A nanobody against an alanine-rich face of a glutaredoxin domain

An alanine-rich helix gives a binder little to grip: methyl groups, stretches of backbone, and few side chains that can make a hydrogen bond. That is the problem at this site on a glutaredoxin domain-containing protein from Actinomycetota. The target's helix presents A40, A41, A43, A44 and A47, the neighbouring strands add V6, Y8, H59 and W64, and E4, E37, D38 and R46 supply charge. All the structures and effects on binding described here are a model's predictions, with no laboratory measurement behind them.

The target sequence: MAGEIVVYTRPGCPFCFMLRRGLRKRKIRFTEVNIWEDPAAAAAVRAVADGNETVPTVHVAGQWLVNPKAAKVAELAAA

The starting nanobody: EVQLVESGGGVVQPGGSLRLSCVASRIISENSLMAWYRQTPGNQRDWLATIISNSKTDYADSVKGRFTVSRDNAKNTVYLQMNSLRPEDTALYYCRDHYYSYWGQGTLVTVSS

Backbone model:
């Protein structure tokens, strides 16, 4: 399960902090990737966010979510 | 852990084409991030292409318009179609599964006149 949730972030991202907090409250394990250090990850985010490097962006259960709430991530992880 | 095996490399003349394959040891998740890189001796691996789905891809400027990444999830395979090859494309080519961050042995492409 943990390897199926990837959260794409960048340094200094307030929404990323809130998402991490929400996921931790729900005891959801995830892998975090800093898109500023990983050009392949930045490209993936651009591909799902209309060309923007919008973070947080999450891949879960085959779906990409741009700036999601933790509850939505939890819903898809449980499916 | 995922093991990735690249293939399809070879020797080709400038202007030629090759198609590389990357076969995963387990079923790759639909829409997961897969990427291609290349490396020349003494240098770091350079990112070339990212694929999420066949309609959601992106490329480094150096290969845009010449290379096309695609995937066939039923075969656990990602492809890199390389057209209009140049001598500077000579390199060892790698694919990568971003979740598990494993590197394969790579496949050698040599473009020589």
């Amino acid at each position: 399960m943990a390897g199926e949730i990837v959260v794409y972030t960048r340094p200094g991202c307030p929404f990323c902090f809130m998402l991490r907090r929400g996921l931790r409250k729900r005891k959801i394990r995830f892998t975090e990737v800093n898109i500023w250090e990983d050009p392949a990850a930045a490209a993936a985010v651009r591909a799902v966010a209309d060309g923007n490097e919008t973070v947080p962006t999450v891949h879960v259960a085959g779906q990409w979510l741009v700036n999601p709430k933790a509850a939505k991530v939890a819903e898809l992880a449980a499916a | 852990e995922v093991q990735l095996v690249e293939s399809g490399g070879g020797v080709v003349q400038p202007g030629g084409s090759l198609r590389l394959s990357c076969v995963a040891s387990r079923i790759i998740s639909e829409n997961s991030l897969m990427a291609w890189y290349r490396q020349t001796p003494g240098n770091q691996r350079d990112w070339l292409a990212t694929i999420i789905s066949n309609s959601k891809t992106d490329y480094a400027d150096s290969v845009k318009g010449r290379f096309t990444v695609s995937r066939d999830n039923a075969k656990n395979t990602v492809y890199l179609q390389m057209n209009s090859l140049r001598p500077e494309d000579t390199a060892l080519y790698y694919c990568r599964d971003h979740y598990y961050s494993y590197w394969g042995q790579g496949t050698l492409v040599t473009v020589s006149s």

Numbering runs sequentially along each chain, with no antibody scheme. In the starting model, the nanobody's L33 in CDR1 lies against the target's Y8, A40, A41, A44 and W64. Framework W47 and CDR2 residues T50, I52 and D58 cover the helix, while H98 and Y99 in CDR3 reach the strands. Every substitution is in the nanobody, and each variant is built on and compared with the running best, initially this design.

N31L/H98L ranks far worse, and the model cannot place it reliably. N31 in CDR1 had hydrogen-bonded to the backbone of the target's G62 and, through its own backbone, to W64. H98 had rested on the target's V33 and hydrogen-bonded to D38. Leucine can make neither side-chain bond, a plausible cost, though the pair does not reveal which change matters more.

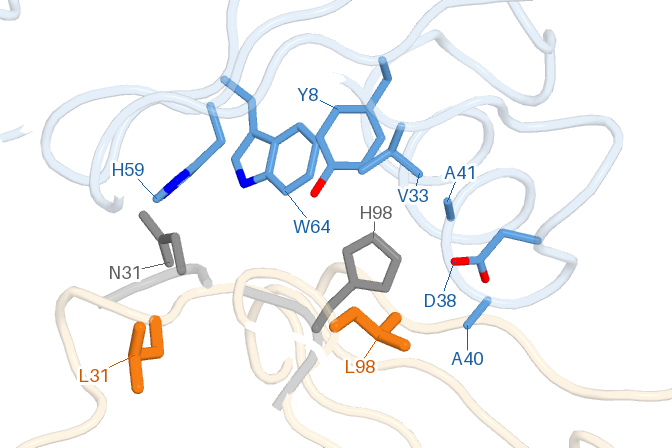
H98L and N31L laid onto the earlier pose near target V33, D38 and W64, with old side chains gray, new ones orange and target residues blue. Each close-up shows one of several predicted models, with close polar atoms joined by dashes; the text goes by what most predictions agree on, which may be fewer bonds.

S32W/Y99G ranks worse. In CDR1, tryptophan turns a glancing contact with the target's H59 into real packing. Glycine, however, gives up the tyrosine's contact with target V6 and only brushes E4, and the nanobody's L33 loses Y8. The added bulk apparently fails to repay those losses.

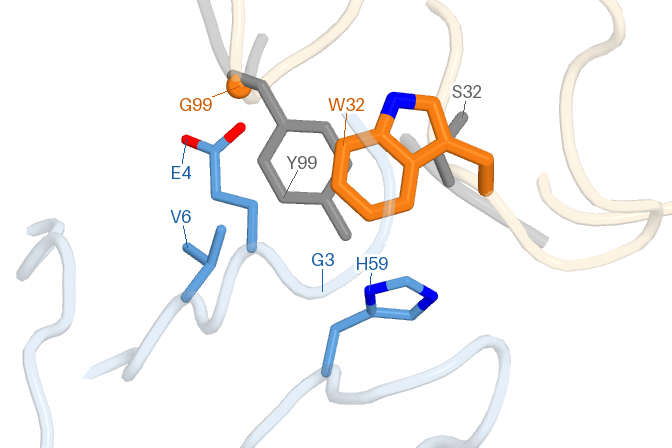
Y99G and S32W with target G3, E4, V6 and H59.

With T50Y/K56I the design ranks far worse and has no dependable pose. T50 had sat against the target's A43 and A44 while hydrogen-bonding to the backbone of A40, whereas K56, also in CDR2, only grazed A47 and V48. Threonine brings its hydroxyl close to the helix, and a tyrosine ring probably cannot fit the same space.

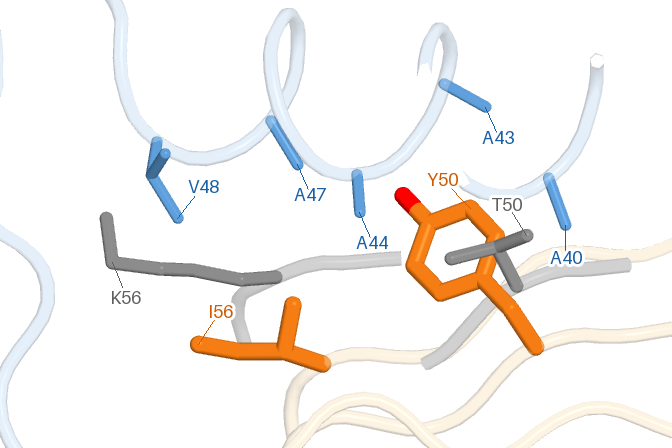
T50Y and K56I beside target A40, A43, A44, A47 and V48.

S29F/D58Y also ranks far worse, its placement uncertain. S29 in CDR1 had been on the fringe, near target H59 and G62. D58 had touched A43 and formed a salt bridge with the target's R46. Tyrosine removes that charge and puts a large ring beside the helix, though the phenylalanine may share the blame.

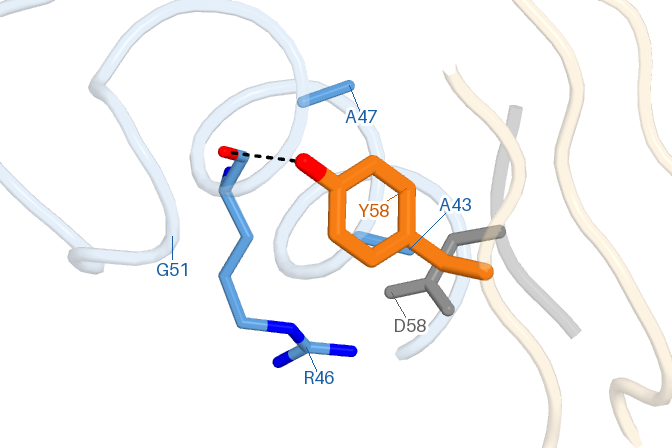
D58Y near target A43, R46 and A47.

S32L/I52F ranks far worse, without a convincing complex. S32 had made little contact, but I52 had bridged the target's A44 and W64, linking helix to strand. Both replacements are hydrophobic and larger, so I suspect a problem of shape.

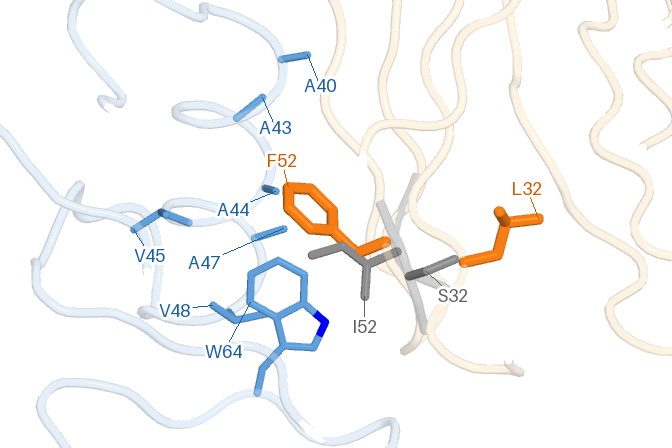
I52F and S32L laid onto the earlier pose, with target A44, V48 and W64 among the residues drawn.

The milder S32T/K56M ranks worse, and its pose too is doubtful. Serine had only skimmed target H59, and lysine A47 and V48. Such light contacts do not explain the result.

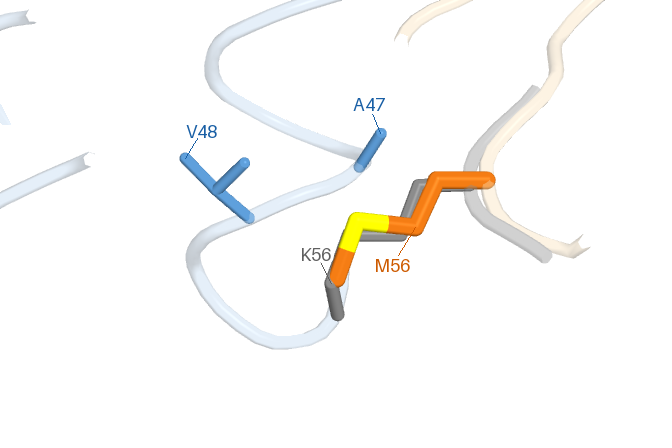
K56M next to target A47 and V48.

M34V/Y99I ranks better and becomes the running best. Residue 34 in CDR1 has no persistent target contact as either methionine or valine. I99 lightly touches the target's G3, E4 and V6, where tyrosine had leaned on V6, and the nanobody's I52 gains contact with V48. The gain may come from a subtle reseating of the loops, and neither substitution can claim it alone.

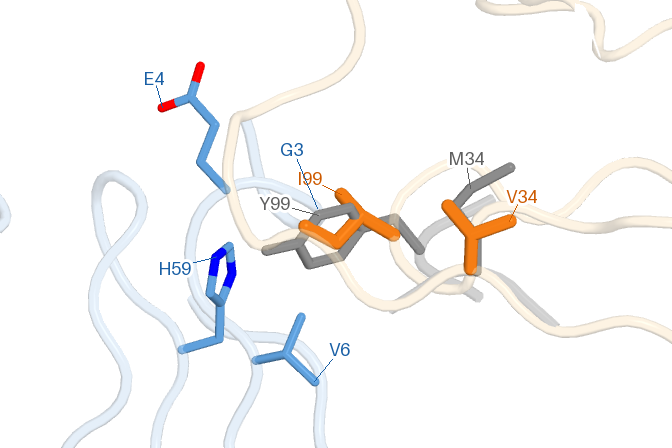
Y99I and M34V with target G3, E4, V6 and H59.

D58Q/Y100K ranks better and is carried forward too. Q58 trades the salt bridge with target R46 for a hydrogen bond, keeps A43 and adds A47. Glutamine plausibly suits this spot because its methylenes can lie along the alanines while its tip stays polar. Residue 100 in CDR3 makes no consistent contact before or after, although an indirect contribution remains possible.

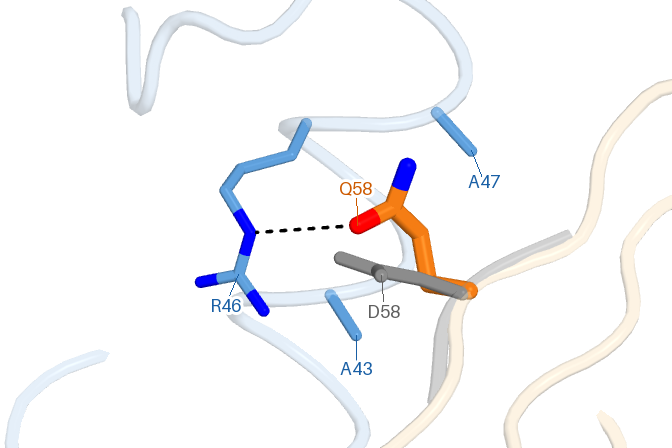
D58Q with target A43, R46 and A47.

E30Q/N31T ranks worse. Q30 loses the glutamate's faint contacts with target H59 and G62. The nanobody's new T31 merely brushes H59, without the asparagine's hydrogen bonds to G62 and W64. Farther away, I52 loses target V48 and I99 loses its packing against E4, suggesting that a change in CDR1 can unsettle the other loops.

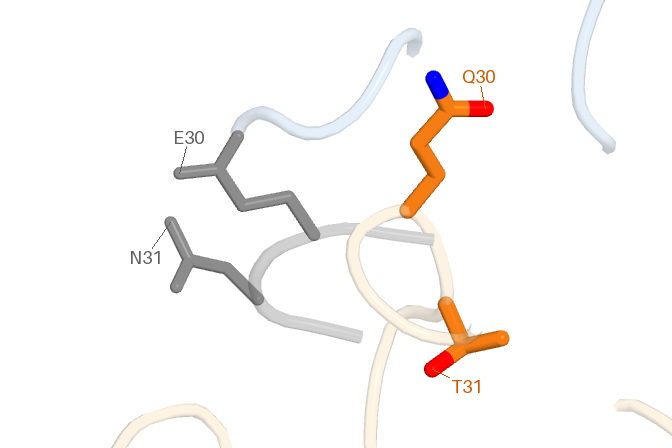
N31T and E30Q, with the old binder laid onto the new pose and no target residue close enough to draw.

K56E/I99N ranks far worse, and no reliable pose emerges. In the running best, K56 lies against target V48 and I99 against E4. Glutamate shortens the hydrocarbon stretch at 56 and reverses its charge, while asparagine makes 99 polar. Either could undermine the packing at these edges.

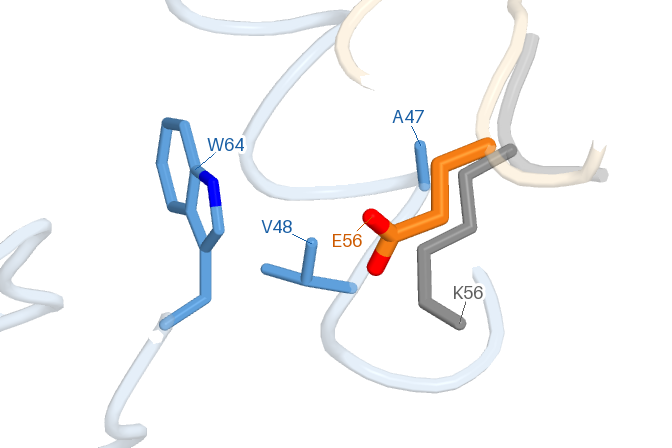
K56E laid onto the earlier pose near target A47, V48 and W64.

L33F/T50F ranks far worse, with no credible placement. Both original residues touch the target's A44, and T50 also contacts A43 and bonds to the A40 backbone. Phenylalanine at 50 cannot make that bond, and rings at both positions probably hold the nanobody off a helix whose own side chains are so short.

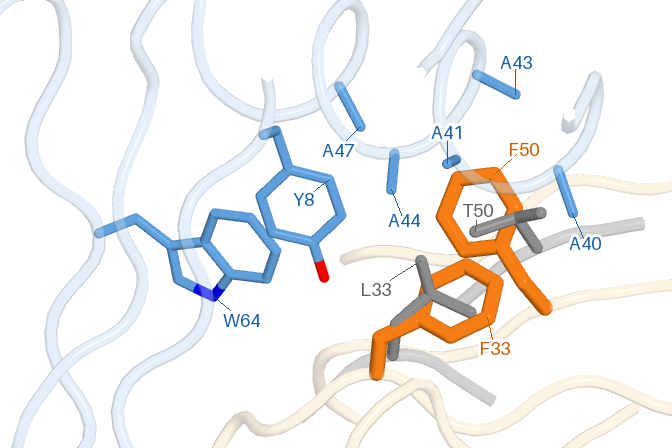
L33F and T50F with target Y8, A40, A43, A44 and W64.

For N31L/Q58F the ranking is again far worse and the pose unresolved. The pair removes the asparagine's side-chain bond to target G62 and the glutamine's bond to R46. Each position has now fared badly with a bulky or nonpolar replacement in different company, which is suggestive without isolating either.

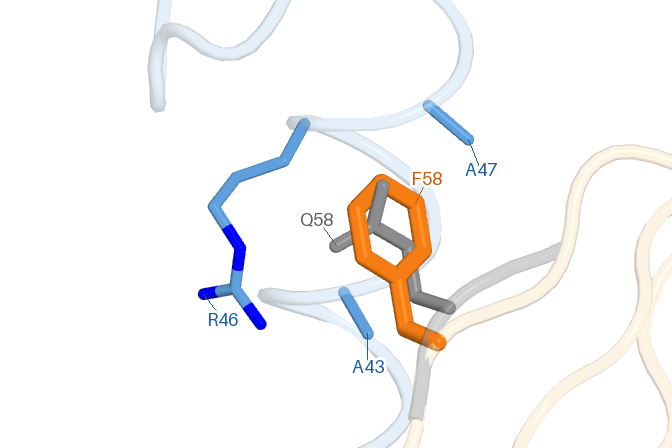
Q58F beside target A43, R46 and A47.

S55G/S101D ranks better and becomes the new running best. Neither position, 55 in CDR2 or 101 in CDR3, holds a target contact before or after, yet the interface rearranges. The nanobody's S32 now hydrogen-bonds to target Y8 and nestles against H59 and W64. N31 gives up its bonds to G62 and W64, so those are evidently dispensable, and T50 loses A43. Glycine may ease the CDR2 turn and aspartate may alter how CDR3 sits, but both are inferences.

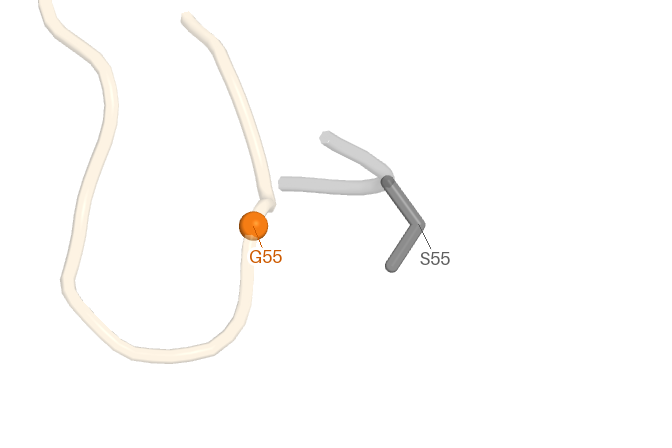
S55G, with the old binder laid onto the new pose and no target residue within drawing range.

L33E/K100H ranks far worse and cannot be positioned with any certainty. In the running best, L33 sits among the target's Y8, A40, A41 and A44, a poor environment for a carboxylate. K100 now forms a salt bridge with target E37 and lies against D38, and a shorter, mostly neutral histidine is unlikely to replace it.

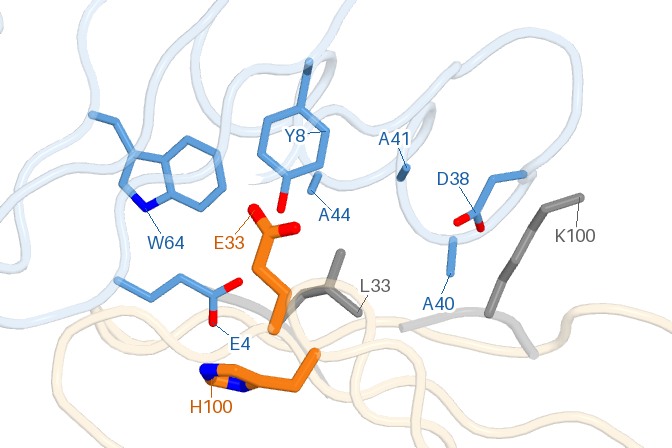
L33E and K100H laid onto the earlier pose, with target Y8, D38, A40, A41 and A44.

L33Q/S53G likewise ranks far worse, with no trustworthy pose. Glutamine is uncharged but still brings a polar group into the leucine's largely nonpolar niche. In CDR2, S53 had hydrogen-bonded to the target's H59 and W64, and glycine has no hydroxyl to offer them.

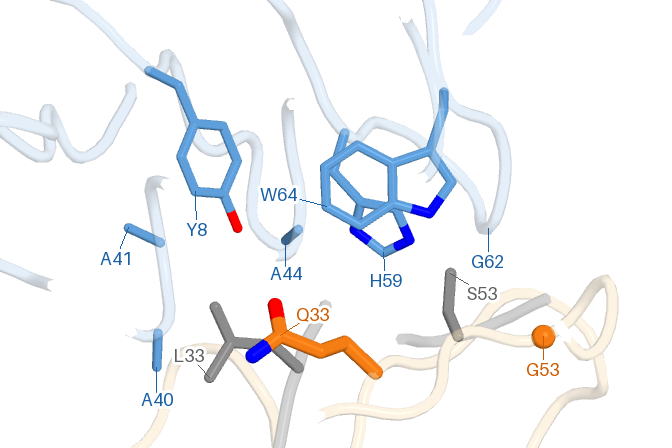
L33Q and S53G with target Y8, A40, A44, H59 and W64.

Q58I/H98K ranks far worse. I58 keeps the contacts with target A43 and A47. H98 had by now settled against E4 and V6, hydrogen-bonding to E4, whereas K98 reaches to target V33 and forms a salt bridge with D38. The nanobody's K56 gains a bond to the A47 backbone, and its framework Y37 moves from A40 to a bond with D38, but L33 loses A44. The new polar contacts seem to come at the price of close seating on the helix.

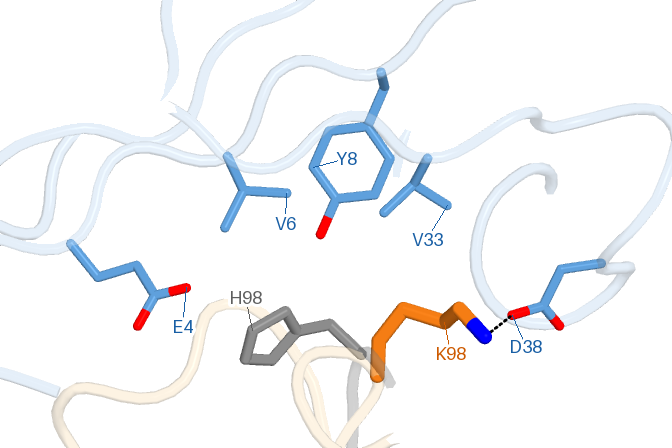
H98K with target E4, V6, Y8, V33 and D38.

L33I/S53R ranks far worse, leaving the pose in doubt. Isoleucine is as hydrophobic as leucine but branches nearer the backbone, which may spoil the fit against target Y8 and the alanines. Arginine puts a long, charged chain where serine had fitted closely against H59 and W64. Either could suffice.

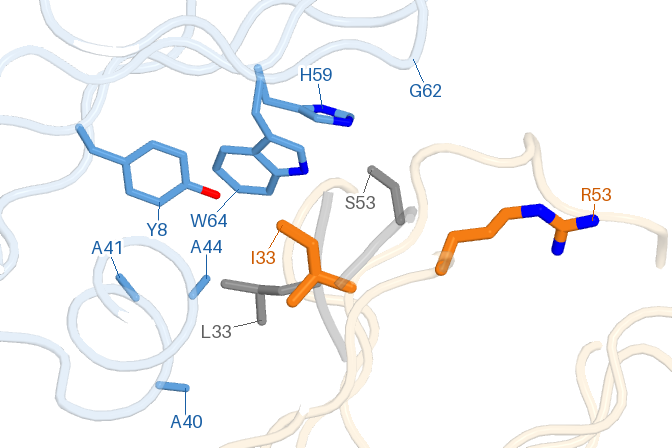
L33I and S53R with target Y8, A40, A44, H59 and W64.

E30S/I99Y ranks about the same, so the running best stays. Residue 30 just touches target H59 in both forms. I99 had only grazed the target's T31, while the restored tyrosine lies against E4 and hydrogen-bonds to it. That extra contact brings no net gain in this pair, and it cautions against crediting isoleucine for the earlier improvement.

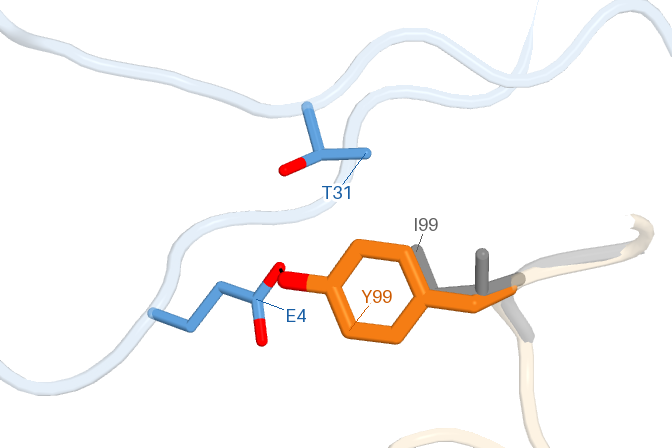
I99Y with target E4 and T31.

The best design overall carries M34V/S55G/D58Q/Y99I/Y100K/S101D. It ranks far better than the start, and its interface is predicted with confidence.

Its sequence: EVQLVESGGGVVQPGGSLRLSCVASRIISENSLVAWYRQTPGNQRDWLATIISNGKTQYADSVKGRFTVSRDNAKNTVYLQMNSLRPEDTALYYCRDHIKDYWGQGTLVTVSS

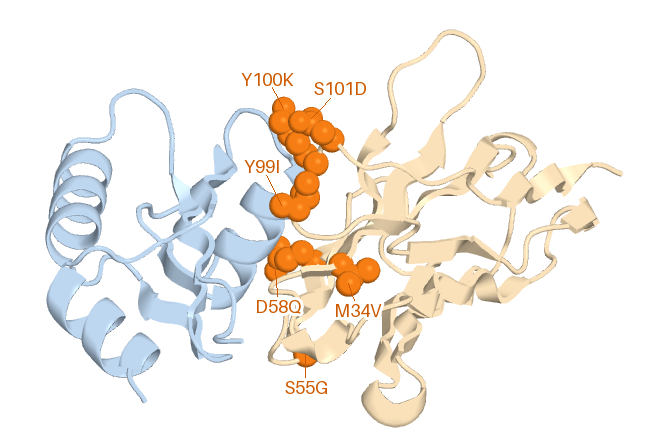
The whole final complex, with the target pale blue, the binder pale orange and side chains that differ from the start as orange spheres.

The predictions favor a close fit of modest side chains over the helix. On the nanobody, that means leucine at 33 against target Y8 and the alanines, threonine at 50 bonding to the A40 backbone, and isoleucine at 52 between A44 and W64. Framework Y37 and W47 flank them around A40, and K56 and Q58 lay flexible, polar-tipped chains along A47. Toward the strands, the model prefers serines at 32 and 53, small enough to hydrogen-bond with target Y8, H59 and W64. At the acidic rim, the nanobody's R96 pairs with D38, K100 with E37, and H98 hydrogen-bonds to E4, while position 99 accepts isoleucine or tyrosine.

The predictions disfavor aromatic rings at 33, 50, 52 and 58, polar or reshaped replacements for L33, larger residues at 32, loss of the serine at 53, and leucine or lysine at 98. Since substitutions always came in pairs, these warnings are firmest where they recur. Loop positions that make no target contact also deserve attention, because every improving variant changed at least one.